# Fitting a minibinder to a Streptomyces OsmC family protein

The target was an OsmC family protein from Streptomyces, possibly a single domain of it, and the binder was an 88-residue miniprotein.

Target sequence: MFAASLATCVAFYAGRYLQRHGLPRAGLRVRTEFTMAADRPARVVSVRLVIVPPPALSAERHAAMLTVATHCTVHNTLHEPPVIDIGLEA

Starting binder sequence: SEDEVIEEFEEQVKEFAEMFPEDADKIYEVSEKVKKKAKELKKKLGGEPEAVLIALNQVLGAYLIAGDNVTVTAKKEGNHYTVDVEFN

The site had two parts: a target helix running from about A3 to Q19, and a stretch of strand from G27 to M36. The binder's third helix lay against the target helix and reached across to the strand. Its second strand paired with the target's strand through backbone hydrogen bonds.

All the structures and outcomes here were computed, and no binding was measured. Each variant carried one mutation in the binder and was compared with the parent, the best design up to that point.

## 1. F87K

We begin near the end of the binder's second strand. There F87 rested against target R25 and L28, and its backbone hydrogen-bonded to G27 and L28.

Lysine was computed to be unfavorable, and the variant could not be placed reliably on the target. A lysine can make the same backbone bonds, so the likely problem was the side chain: a nonpolar ring had given way to a positive charge beside an arginine.

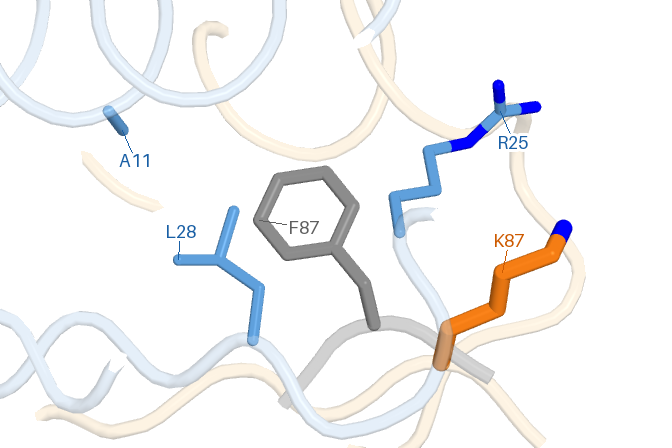
F87K laid onto the parent's pose near target A11, R25 and L28, with the old side chain in gray, the new one in orange and target residues in blue. Throughout, dashed lines are the polar contacts of just the one model drawn; the description keeps to bonds found in a majority of the models.

## 2. D23K

D23, in a binder loop, formed a salt bridge with R16 on the target helix. This mutation reversed its charge.

The variant came out behind in the prediction. Its binding position was uncertain, but a plausible reading is that an attraction to R16 had become a repulsion.

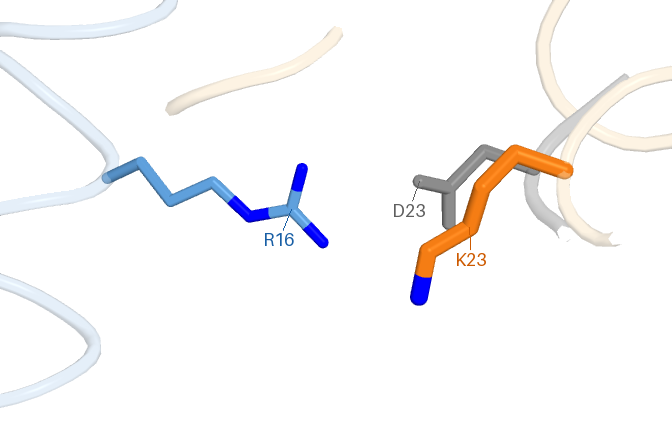
D23K laid onto the parent's pose beside target R16.

## 3. L60Q

On the binder's third helix, L60 leaned against target T8. Glutamine offered a polar side chain of similar size.

The mutation was predicted to be tolerated, with no clear gain or loss. Q60 only grazed T8, while binder F16 picked up target C9 and binder E48 picked up target M36. The leucine's contact was apparently dispensable, or else offset by these others.

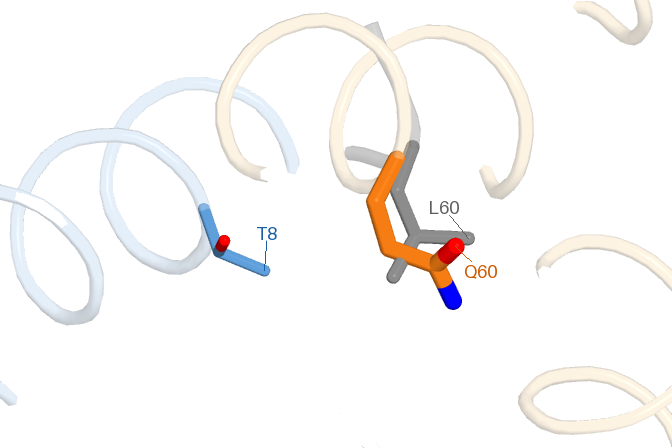
L60Q beside target T8.

## 4. D84E

Back on the binder's strand, D84 made salt bridges with target R29 and R31 and lay against R31. Glutamate kept the charge and added one methylene group.

This was computed to be favorable, and the variant became the parent. E84 held the salt bridges and now lay along both arginines. Binder V85 also gained side-chain contact with target V30, as did binder E48 with target M36. The extra reach probably let the acid meet the arginines more comfortably.

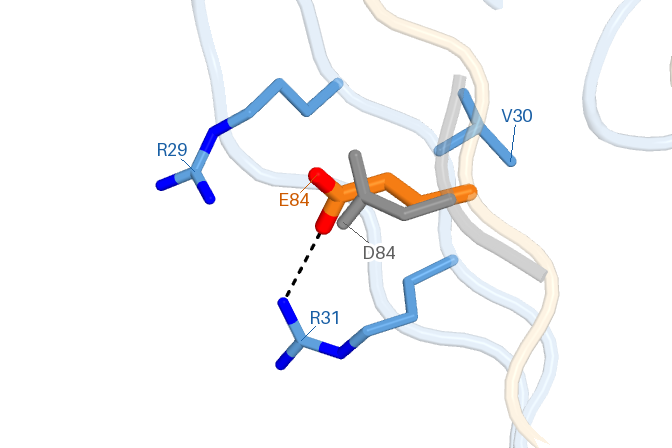
D84E with target R29, V30 and R31.

## 5. V85H

Next door, binder V85 touched target V30 and was hydrogen-bonded to it, backbone to backbone.

With histidine there, the design came out behind in the prediction. Both interactions survived, and the backbone of binder I65 made a hydrogen bond to target R25, so the contacts do not explain the loss. Perhaps a larger, polar ring suited this nonpolar spot less well than valine, which also favors strands.

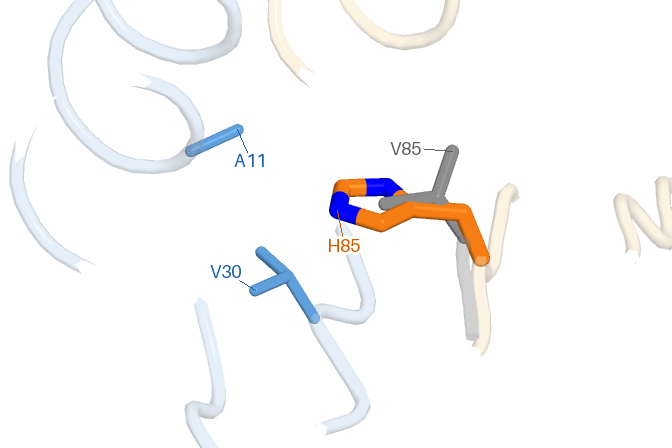
V85H near target A11 and V30.

## 6. I54M

I54, on the binder's third helix, sat against target A3, A4 and F34, where the two parts of the site meet.

Methionine was predicted to be damaging, although it reached the same residues. The contacts leave this unexplained; one possibility is that the stiffer, branched isoleucine filled the space with less loss of freedom.

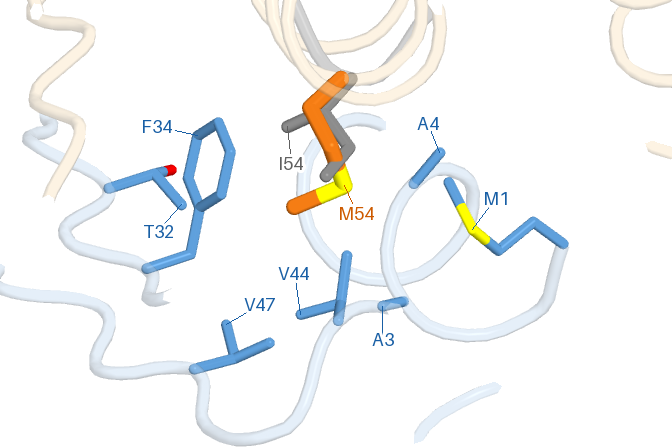
I54M among target M1, A3, A4, T32, F34, V44 and V47.

## 7. E84Y

Binder E84 lay along target R29 and R31 and was salt-bridged to both. Tyrosine replaced it with an uncharged aromatic ring.

The mutation was computed to be strongly unfavorable, and no dependable model of the complex emerged. Aromatic rings can stack on arginines, but that evidently did not suffice here. Since aspartate and glutamate both supported a modelled interface, negative charge was probably what this position needed.

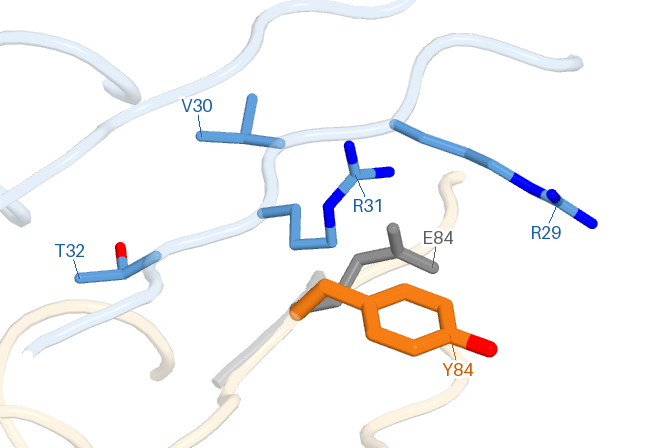
E84Y with target R29, V30, R31 and T32.

## 8. A62W

A62, on the binder's third helix, just brushed target A11. Tryptophan put the largest side chain in its place.

The variant came out far behind in the prediction, with its position on the target in doubt. Most likely there was no room for the ring between the two proteins. A light contact need not mean an empty pocket.

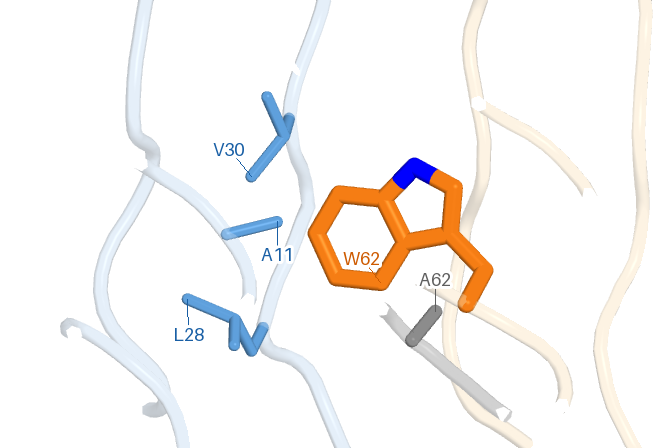
A62W near target A11, L28 and V30.

## 9. N79Q

N79 sat in the loop leading into the binder's second strand. Its backbone and its side chain both hydrogen-bonded to the backbone of target M36.

Glutamine was predicted to be tolerated, leaving the design about level with the parent. Q79 kept the backbone pairing, gave up the side-chain bond and touched target A38. This looked like an even trade at the edge of the interface.

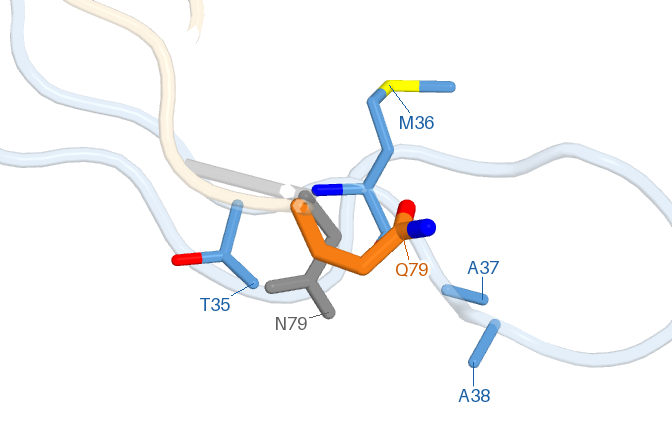
N79Q with target T35, M36, A37 and A38.

## 10. G61I

G61, on the binder's third helix, made only faint contact with target T8, A11 and F12. Isoleucine added a branched, nonpolar side chain.

The change was computed to be roughly neutral. I61 settled against all of those residues, but the surroundings shifted. Binder N57 lost its contact with target A4 and its backbone bond to T8. Binder E50 left target M36 and hydrogen-bonded to the backbone of A3 and A4. The added packing may have been cancelled by the cost of making room.

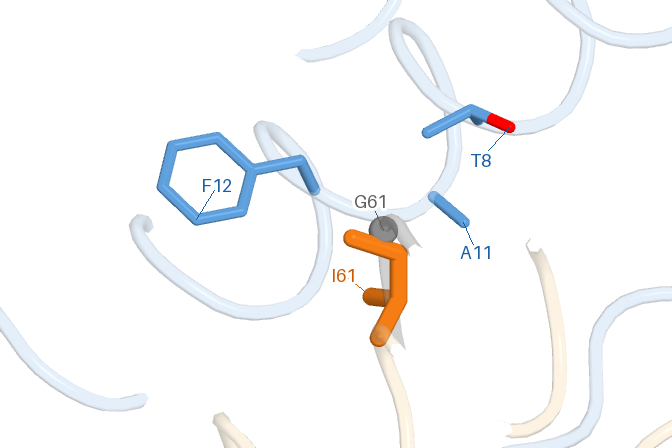
G61I with target T8, A11 and F12.

## 11. E50I

Near the start of the binder's third helix, E50 hydrogen-bonded to the backbone of target M1 and rested against M36 and V44.

Isoleucine was predicted to be highly advantageous, and the variant took over as parent, carrying D84E/E50I. I50 nestled against target M1, M36 and A42. Binder I54 also reached target M1, and binder F87 reached target G15.

Why give up a hydrogen bond? These neighbors were nonpolar, and burying a carboxylate among them means stripping away its water. Isoleucine probably covered the patch without that cost.

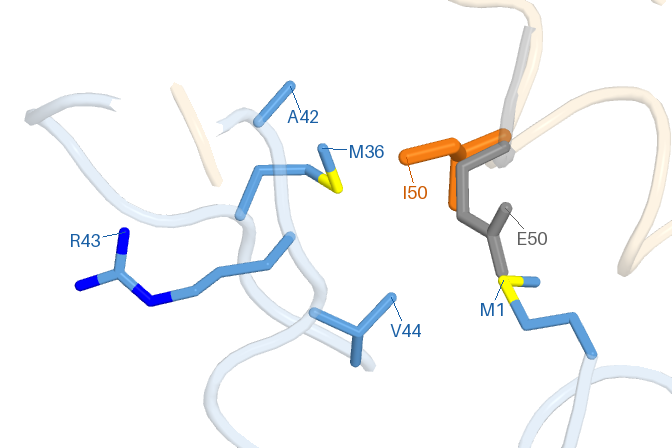
E50I among target M1, M36, A42, R43 and V44.

## 12. Q12K

On the binder's first helix, Q12 lay at the rim of the site, scarcely touching target M1 and A4.

The lysine variant came out ahead in the prediction and became the parent, now D84E/E50I/Q12K. K12 made firmer contact with M1 and formed no salt bridge with the target. Its long hydrocarbon stem may have helped cover the methionine while the charged tip stayed in water.

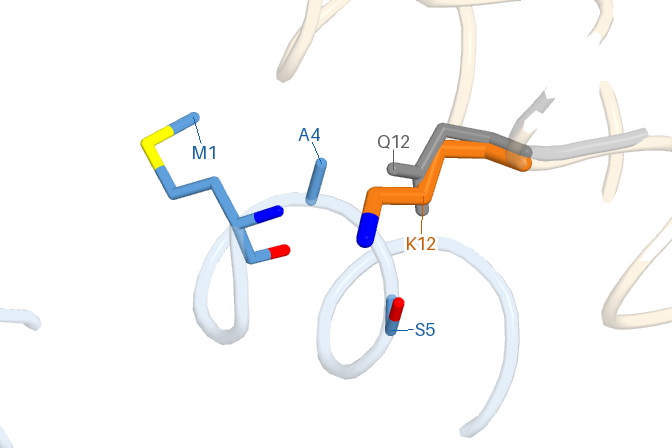
Q12K near target M1, A4 and S5.

## 13. I65V

At the far end of the binder's third helix, I65 lay against target F12, G15 and R16. Valine shortened it by one carbon.

The prediction showed little difference, and the parent was kept. V65 reached the same residues, though binder A66 lost touch with target R25. Either branched side chain seemed enough for this surface.

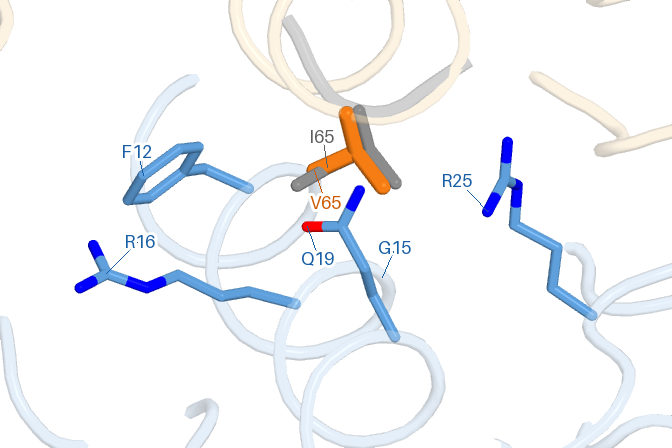
I65V with target F12, G15, R16, Q19 and R25.

## 14. L53T

Binder L53, also on the third helix, touched target M1 and A4. Threonine is smaller and partly polar.

It was predicted to be tolerated, though no improvement. T53 held on to M1 and let go of A4. With binder I54 and N57 also against A4 in the parent, that contact may have been redundant.

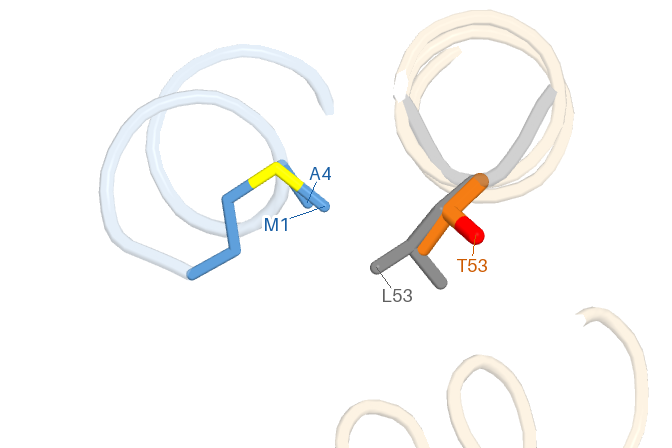
L53T beside target M1 and A4.

## 15. N57I

One helical turn along, binder N57 touched target A4 and hydrogen-bonded to target T8 through both side chain and backbone.

Isoleucine was computed to be very unfavorable. I57 lay against A4 and T8 and kept the backbone bond, but the side-chain bond was gone. Binder I54 lost target M1, binder L60 lost T8, and binder I65 replaced A66 against target R25.

The asparagine probably satisfied the threonine's hydroxyl and helped seat the helix. Compare position 50, where isoleucine entered nonpolar surroundings; here it faced a polar group that it could not pair with.

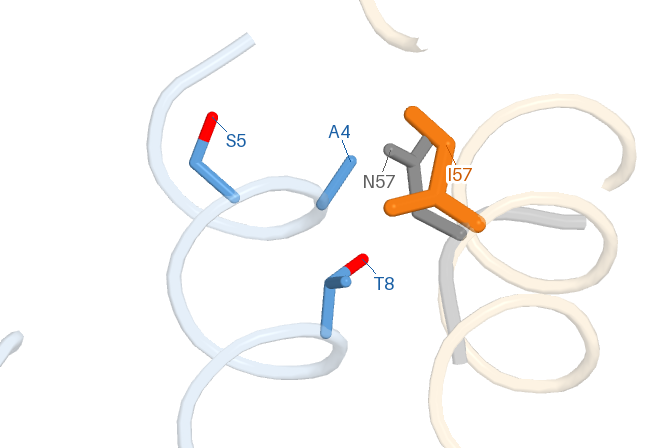
N57I with target A4, S5 and T8.

## 16. V5I

V5, on the binder's first helix, had no consistent contact with the target. Isoleucine made it slightly larger.

The variant came out about even with the parent in the prediction. I5 also stayed clear of the target, though binder F16 gained contact with target C9. A conservative change away from the interface presumably had little to act on.

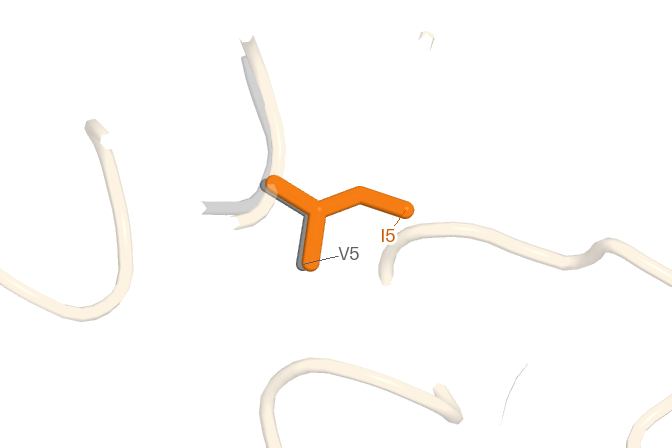
V5I, with no target residue close enough to be drawn.

## The final design

The best design was Q12K/E50I/D84E. It came out far ahead of the starting binder in the prediction, and its interface was modelled with confidence.

Final binder sequence: SEDEVIEEFEEKVKEFAEMFPEDADKIYEVSEKVKKKAKELKKKLGGEPIAVLIALNQVLGAYLIAGDNVTVTAKKEGNHYTVEVEFN

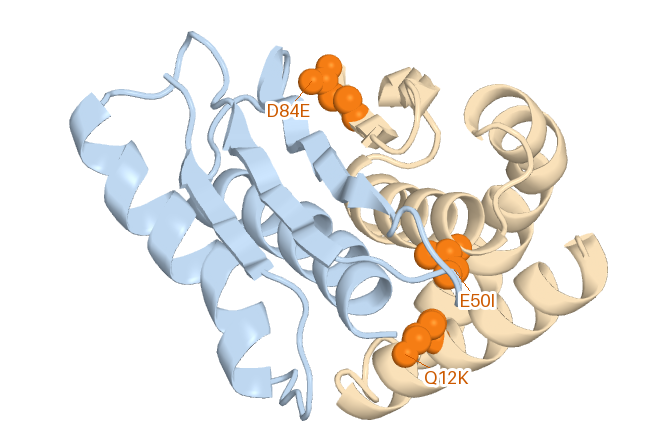
The whole final complex, with the target in pale blue, the binder in pale orange and the side chains that differ from the start as orange spheres.

## What this target wants

The predictions favored nonpolar cover for the patch around target M1, F34 and M36. Isoleucine at binder position 50 gave the largest gain, isoleucine did better than methionine at 54, and lysine at 12 added contact at the rim.

Along the target's strand, they favored backbone pairing with well-matched side chains: an acid at binder position 84, preferably glutamate, facing target R29 and R31; valine at 85 against target V30; and phenylalanine at 87 against target L28.

Along the target's helix, they favored asparagine at binder position 57 to hydrogen-bond with T8, and a small residue at 62. Binder positions 5, 53, 60, 61, 65 and 79 accepted the substitutions tried, without benefit.

The changes to avoid, by these predictions, were lysine near the target's arginines at binder positions 23 and 87, loss of the acid at 84, larger rings at 62 and 85, and a nonpolar replacement for the hydrogen bond at 57.